Substitutions in a nanobody against a bacterial thioesterase superfamily protein

The target was a bacterial thioesterase superfamily protein.

Target sequence: MFVKSATLGSLQSFGTNTIAGHIGIEFTEIGTDYISARMPVDKRTHQPFGILHGGASVVLAETLGSIASFLCIPENENKHAVGLEINANHLRPVKEGYVHGTVRPIHVGRTTHIWDIRITNEENKLVCISRLTVAIVNADR

Starting nanobody, numbered sequentially along its chain: QLQLVESGGGLVQAGGSMRLSCAASRNIDGYSVGWHRQAPGKQRELVAKIAKEFIYYADSVKGRFTISRDNTKNTVYLQMNSLKVEDTAVYYCAASPIFGYESYWGQGTQVTVSS

The two are predicted to dock like this:
């Protein structure tokens, strides 16, 4: 349940001079309770044998979930979203093109957010499943 | 470590304008930067905050105050128009990483609005 209003451009600005921007993550859709993005599978995200690095998938998942948490924090609250734990299962190799990630809520509480991230190839086959736990902390204790 | 230095405070007549500046010691693009104020005997309150393109104003200042950022100068401004006596307070600049724990605070600058 997002309470901040955002555009694809505003989400993309989070990637400027960061790992997300450097590896080519692009936001593609904003729903009321989900965000989608794509990530290229090329030399920026390859592992040594020329298929998508599992860690790059985790960067995509972390990025989606952290921004989703940020959008859930009311504008009048001085709080931050901090990644606490992420896990991932890598289910299918990808050698080129793009992967597509979508983040959806599992739990959006006062102090803890839990996100489900599904990453698929261009045939809509599951490449990675991930769960991100985000702590919501006060900015000015 | 991020250092924040406020400037621009002082004495102003009701209805007047004043601009506060918060100069940061390094790049603040990944930070949420806000102005807080504390009047005598009151709790400190968030007045305005900017994080990337996301801007917040407290209801008490909306329409009168404008927060902005100049990334080339690592500086955040608070333009305060139509000032009221109840705006009298010490104004603090605070910054925190948008995705992080540490908060950094300036020393504060006094704003006094006289009737």
């Amino acid at each position: 349940m997002f309470v901040k209003s955002a555009t694809l451009g505003s989400l993309q600005s989070f990637g400027t001079n960061t790992i997300a921007g450097h590896i080519g993550i692009e936001f593609t859709e904003i729903g009321t309770d989900y965000i989608s993005a794509r990530m290229p599978v090329d030399k920026r995200t390859h592992q040594p044998f020329g298929i998508l690095h599992g860690g790059a998938s985790v960067v995509l998942a972390e990025t989606l979930g952290s921004i989703a948490s940020f959008l859930c924090i009311p504008e009048n609250e001085n709080k931050h979203a901090v990644g606490l734990e992420i896990n991932a299962n890598h289910l299918r190799p990808v050698k080129e093109g793009y992967v597509h990630g979508t983040v959806r809520p599992i739990h959006v509480g006062r102090t803890t957010h839990i996100w489900d991230i599904r990453i698929t190839n261009e045939e809509n086959k599951l490449v990675c499943i991930s769960r991100l736990t985000v702590a919501i902390v006060n900015a000015d204790r | 470590q991020l250092q924040l230095v406020e400037s621009g405070g002082g004495l102003v007549q009701a209805g007047g304008s004043m601009r506060l500046s918060c100069a940061a010691s390094r790049n603040i693009d990944g930070y949420s930067v806000g102005w807080h104020r504390q009047a005598p005997g009151k709790q400190r309150e968030l007045v305005a905050k900017i994080a990337k393109e996301f801007i917040y104003y407290a209801d008490s200042v909306k329409g009168r105050f404008t927060i902005s950022r100049d990334n080339t100068k690592n500086t955040v401004y608070l333009q305060m128009n139509s000032l009221k006596v109840e705006d009298t307070a010490v104004y603090y600049c605070a910054a925190s990483p948008i995705f992080g724990y540490e908060s950094y605070w300036g020393q504060g600058t006094q704003v006094t609005v006289s009737s």

All structures and outcomes described here were computed, and none was measured by experiment.

The first candidate was Phe54Trp/Tyr101Arg. In the binder's CDR2, Phe54 lay against target Lys4, Ala6, Ser10, Phe14, Phe70 and Leu71, while Tyr101 in CDR3 touched target Val82 and Val137. The predicted consequence was improved binding, and this became the working design. Trp54 lost Leu71 but added a hydrogen bond to the backbone of target Ser5, and Arg101 kept only Val82. The indole NH, a donor that phenylalanine lacks, may have helped, but neither substitution could be credited alone.

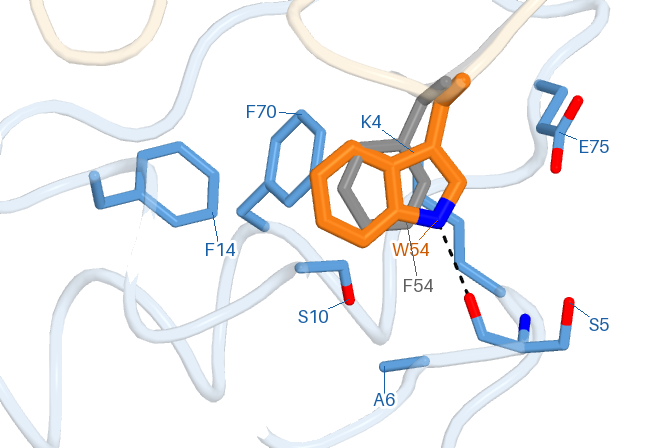
Phe54Trp near target Ser5, Phe14 and Phe70, with the old side chain gray, the new one orange and target residues blue. Each close-up shows one of several predicted models, with close polar atoms joined by dashes; the text goes by what most predictions agree on, which may be fewer bonds.

Next came Glu53Tyr/Ile98Val. Glu53 in CDR2 touched target Ser10, and Ile98 in CDR3 rested on target Phe14 and Phe70. The prediction was greatly reduced binding, so the pair was dropped. No reliable pose emerged, leaving it unclear whether the bulkier tyrosine, the shorter valine or both were responsible.

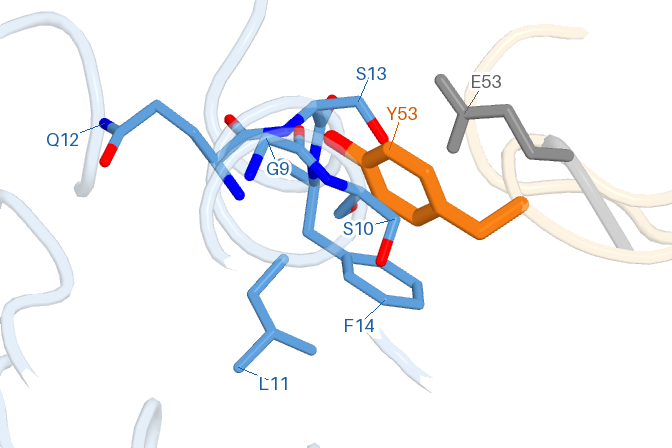
Glu53Tyr laid onto the working design's pose, near target Ser10, Ser13 and Phe14.

Lys52Trp replaced a CDR2 lysine that hydrogen-bonded to the backbone of target Ser13 and leaned on Phe14. With this substitution applied, binding was expected to fall sharply, and lysine stayed. Trp52 still touched Phe14 but lost the hydrogen bond. Binder Trp54 lost target Phe14 while gaining packing against Ser5, and binder Arg101 reached target Val137. The large ring probably both sacrificed a polar anchor and disturbed its neighbor.

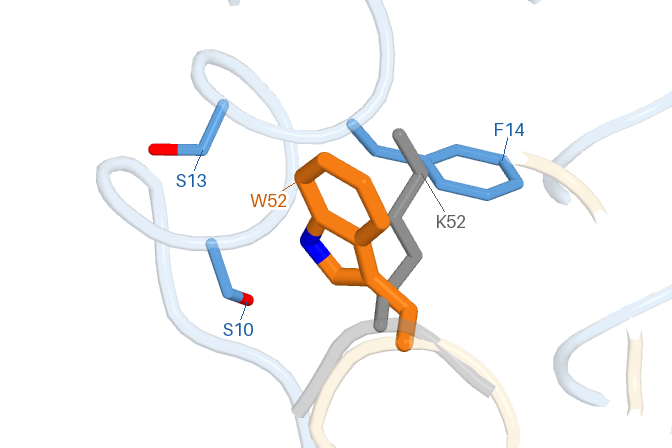
Lys52Trp beside target Ser10, Ser13 and Phe14.

Trp54Val changed the CDR2 residue that spanned target Lys4, Ala6, Ser10, Phe14 and Phe70 and bonded to Ser5. It was predicted to weaken binding greatly and was discarded. The complex could not be modelled with confidence, but valine was plausibly too short to cover so broad a patch.

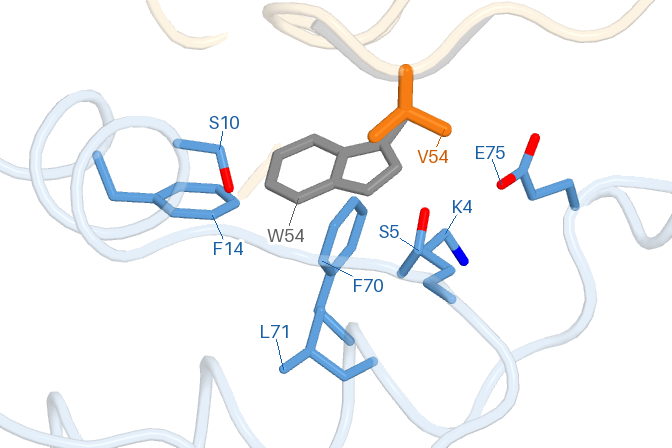
Trp54Val laid onto the working design's pose, near target Ser5, Phe14 and Phe70.

Lys52Gly/Trp54Phe altered both CDR2 side chains that bonded to the target backbone at Ser13 and Ser5. In modelled binding, this candidate fell far below the working design and was set aside. Gly52 only grazed target Phe14, Phe54 regained target Leu71, and both hydrogen bonds vanished. Binder Phe99 also lost Phe14, suggesting a looser hold on that helix, though the two effects could not be separated.

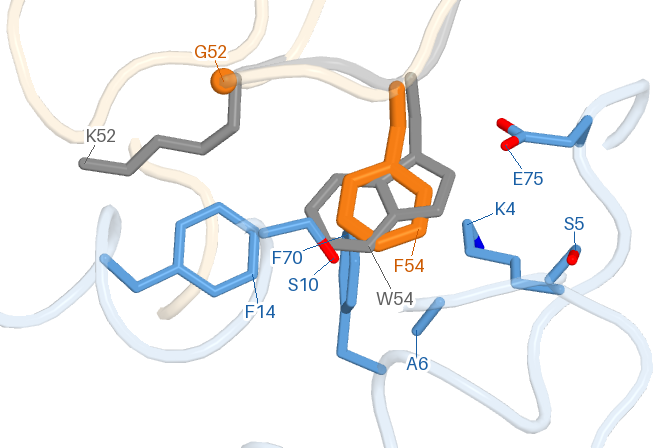
Lys52Gly/Trp54Phe with target Ser5, Ser10, Phe14 and Phe70.

Pro97Ala replaced a CDR3 proline that, in the working design, only brushed target His80. Following this substitution, the target was predicted to be bound better, and alanine was carried forward. The Ala97 backbone hydrogen-bonded to His80, as did binder Ser103, and binder Ile98 formed a backbone-to-backbone bond with target Ala81. Removing the proline ring likely let the loop settle against this target strand.

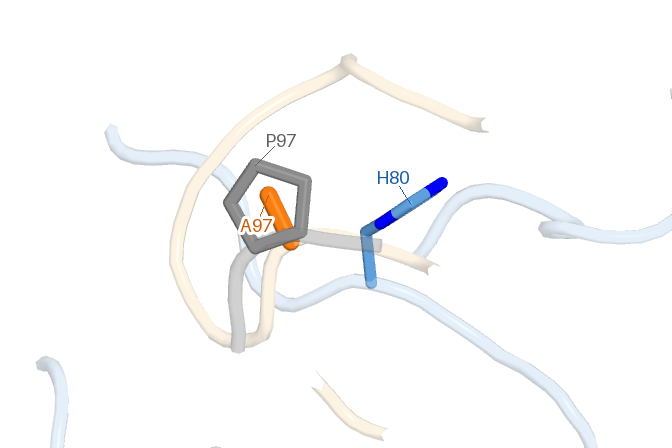
Pro97Ala beside target His80.

Trp54Phe/Ser103Thr changed the tryptophan bonded to target Ser5 and a CDR3 serine bonded to target His80 and the Ala139 backbone. The computed consequence was worse binding, and neither substitution was kept. Thr103 preserved both bonds and added packing against Ala139, while Phe54 traded the Ser5 bond for contact with target Leu71. That trade was a plausible cause, although a cost from threonine could not be excluded.

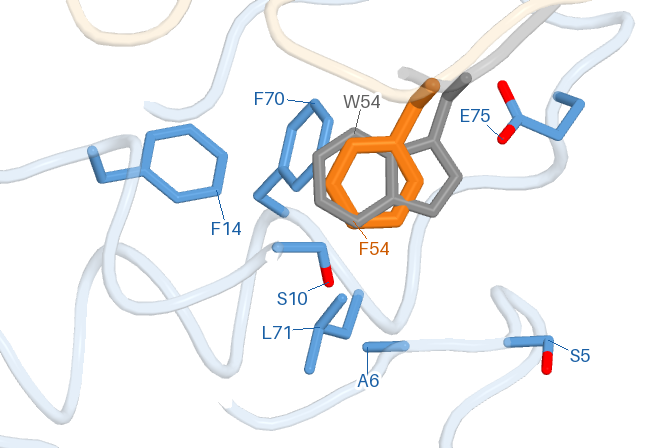
Trp54Phe among target Ser5, Phe14, Phe70 and Leu71.

Arg101Pro was examined next, at the CDR3 position resting on target Val82. The prediction was reduced binding, so arginine remained. Pro101 scarcely reached target His80 or Val82, and the backbone bond with target Ala81 passed from binder Ile98 to Gly100. Lost reach, a constrained backbone or both could have been responsible.

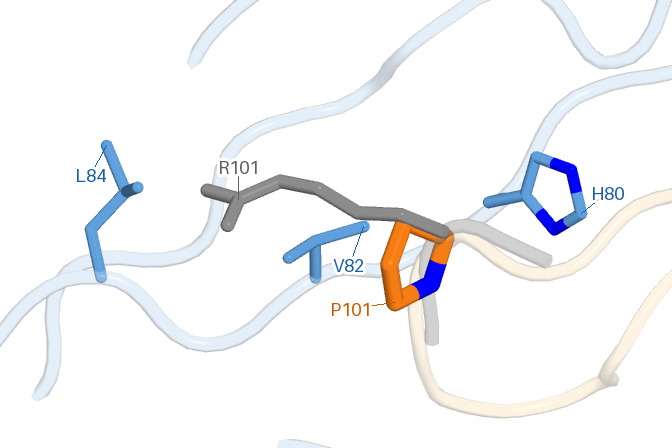
Arg101Pro near target His80, Val82 and Leu84.

Arg101Ser put a small polar residue in place of the same arginine over target Val82. With serine there, binding was expected to go down, and the working design stood. Ser101 made only marginal contact with target His80 and Val82, although binder Gly100 gained a backbone bond with target Ala81. Since serine lacks proline's rigidity, short reach was the simplest explanation for both results.

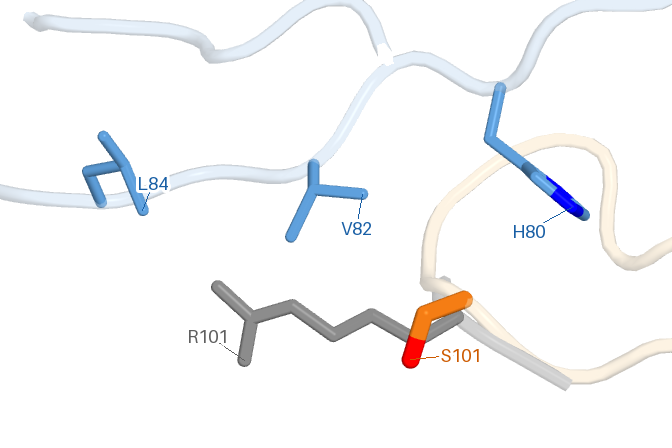
Arg101Ser near target His80, Val82 and Leu84.

Gly100Lys added a side chain where the CDR3 backbone hydrogen-bonded to target His80. It was predicted to strengthen binding and joined the working design. Lys100 kept that bond and made no new contact. Elsewhere, binder Ser96 bonded to target Asn78, binder Arg101 moved from target Val82 to His80 and Val137, and binder Ile98 lost target Phe14. These mixed changes did not clearly explain the gain, though replacing a flexible glycine may have steadied the loop.

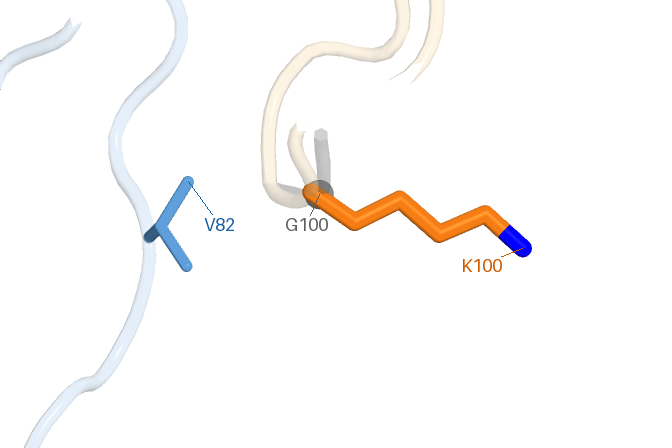
Gly100Lys near target Val82.

Ser96Phe exchanged the CDR3 serine bonded to target Asn78 for an aromatic residue. This candidate outperformed the working design in predicted binding and replaced it. Phe96 lay against target Asn78, Ala139 and Asp140, binder Lys49 took up a hydrogen bond to Asn78, and framework Leu46 met target Asn76. The ring probably filled space between two target loops while Asn78 still had a polar partner.

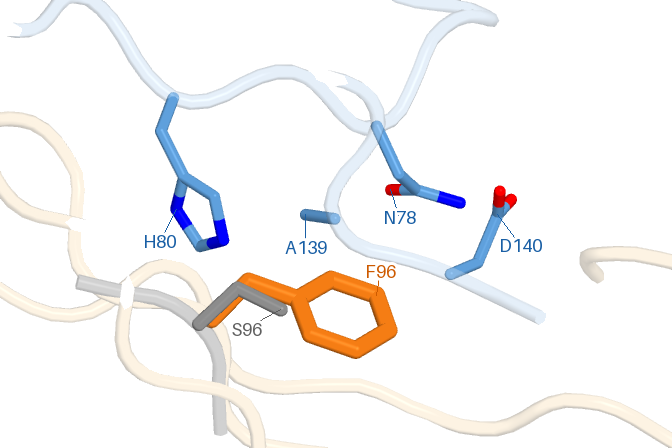
Ser96Phe among target Asn78, His80, Ala139 and Asp140.

Ala97Tyr enlarged the CDR3 alanine whose backbone bonded to target His80. The predicted consequence was far worse binding, and alanine was retained. Tyr97 kept the bond, so the contacts did not explain the loss. A large ring may have been hard to accommodate there.

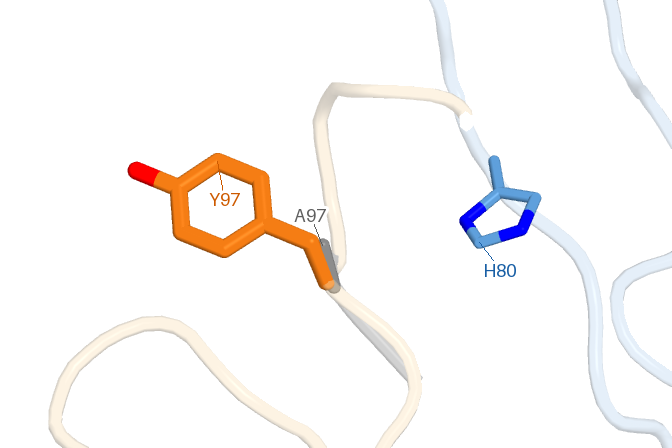
Ala97Tyr beside target His80.

Trp54Phe/Phe96Ser restored two starting residues, removing the indole bonded to target Ser5 and the ring against target Asn78, Ala139 and Asp140. The prediction was much reduced binding, and the pair was rejected. Phe54 again exchanged Ser5 for target Leu71, while Ser96 bonded to Asn78 and binder Lys49 ceased to. The earlier gain from Ser96Phe alone suggested that losing that ring accounted for at least part of the drop.

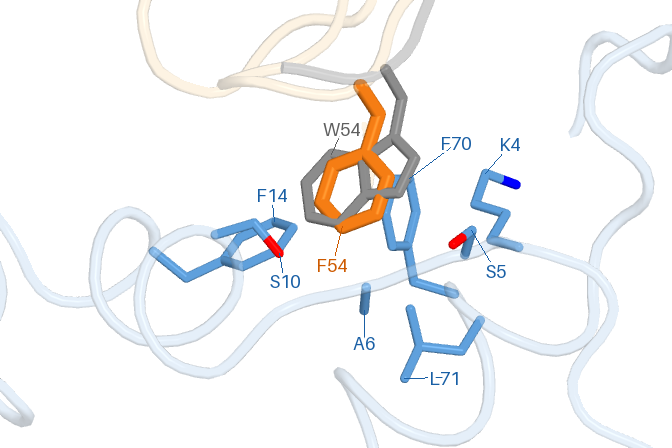
Trp54Phe near target Lys4, Ser5, Phe14, Phe70 and Leu71.

Phe99Leu changed a CDR3 ring nestled among target Phe14, Ser66, Ile67 and Phe70. With leucine in its place, binding was expected to drop steeply, so phenylalanine stayed. Leu99 touched only Ser66, the pose shifted, and binder Leu46 left target Asn76. This helical surface seemed to need an aromatic ring's size and shape as well as its hydrophobicity.

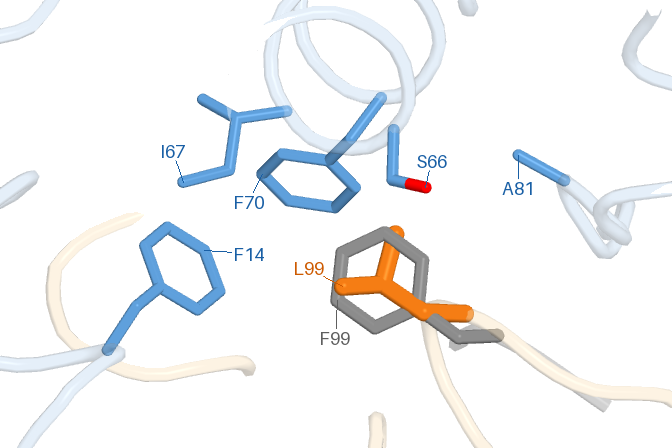
Phe99Leu among target Phe14, Ser66, Ile67 and Phe70.

Ala97Leu placed a branched aliphatic side chain at the position whose backbone bonded to target His80. It was predicted to weaken binding greatly and was not adopted. The bond persisted, and binder Phe96 and Phe99 even gained contact with target His80 and Ala81, respectively. The contacts again offered no explanation, but leucine and tyrosine together implied little tolerance for bulk.

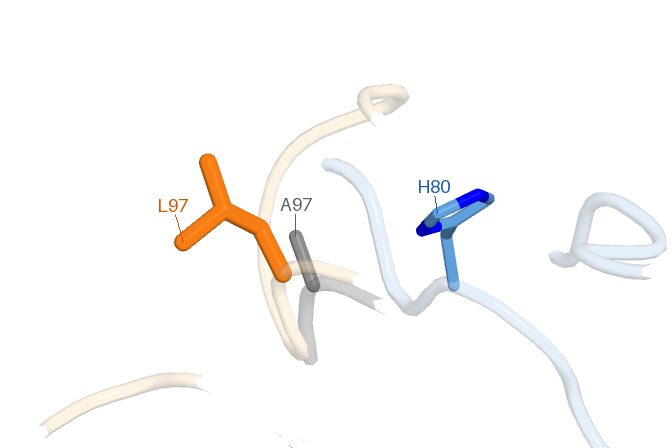
Ala97Leu beside target His80.

Trp54Ala left a methyl group in place of the indole that bonded to target Ser5 and covered the patch around Phe14 and Phe70. Its modelled binding fell far short of the working design's, and tryptophan was kept. As with valine, no dependable pose was found, consistent with a need for a broad ring here.

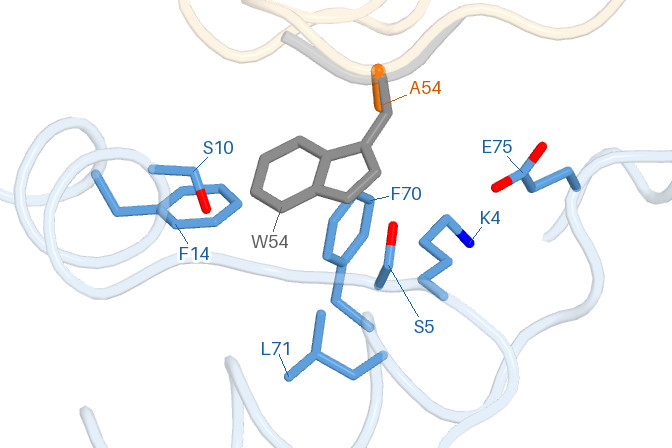
Trp54Ala laid onto the working design's pose, near target Ser5, Phe14 and Phe70.

The best design overall carried Phe54Trp/Ser96Phe/Pro97Ala/Gly100Lys/Tyr101Arg. It was predicted to bind far better than the starting nanobody, with a confidently modelled interface.

Final sequence: QLQLVESGGGLVQAGGSMRLSCAASRNIDGYSVGWHRQAPGKQRELVAKIAKEWIYYADSVKGRFTISRDNTKNTVYLQMNSLKVEDTAVYYCAAFAIFKRESYWGQGTQVTVSS

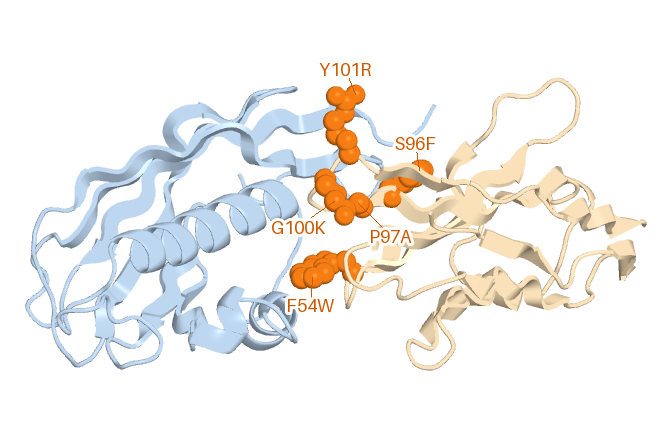
The final complex, with the target pale blue, the binder pale orange and side chains that differ from the start as orange spheres.

For this target, the predictions favored aromatic anchors on the binder: Trp54 and Phe99 against the surface around target Phe14 and Phe70, and Phe96 between the loops bearing target Asn78 and Ala139. Tryptophan's advantage over phenylalanine at position 54 was consistent but never tested alone. They also favored hydrogen bonds to the target backbone, from binder Lys52 and Trp54, and a CDR3 lying along the target's His80 strand, with a small alanine at 97, lysine over glycine at 100 and a long side chain such as arginine at 101. They disfavored shrinking the aromatic anchors, putting tryptophan at 52, placing proline or bulk at 97, and shortening residue 101.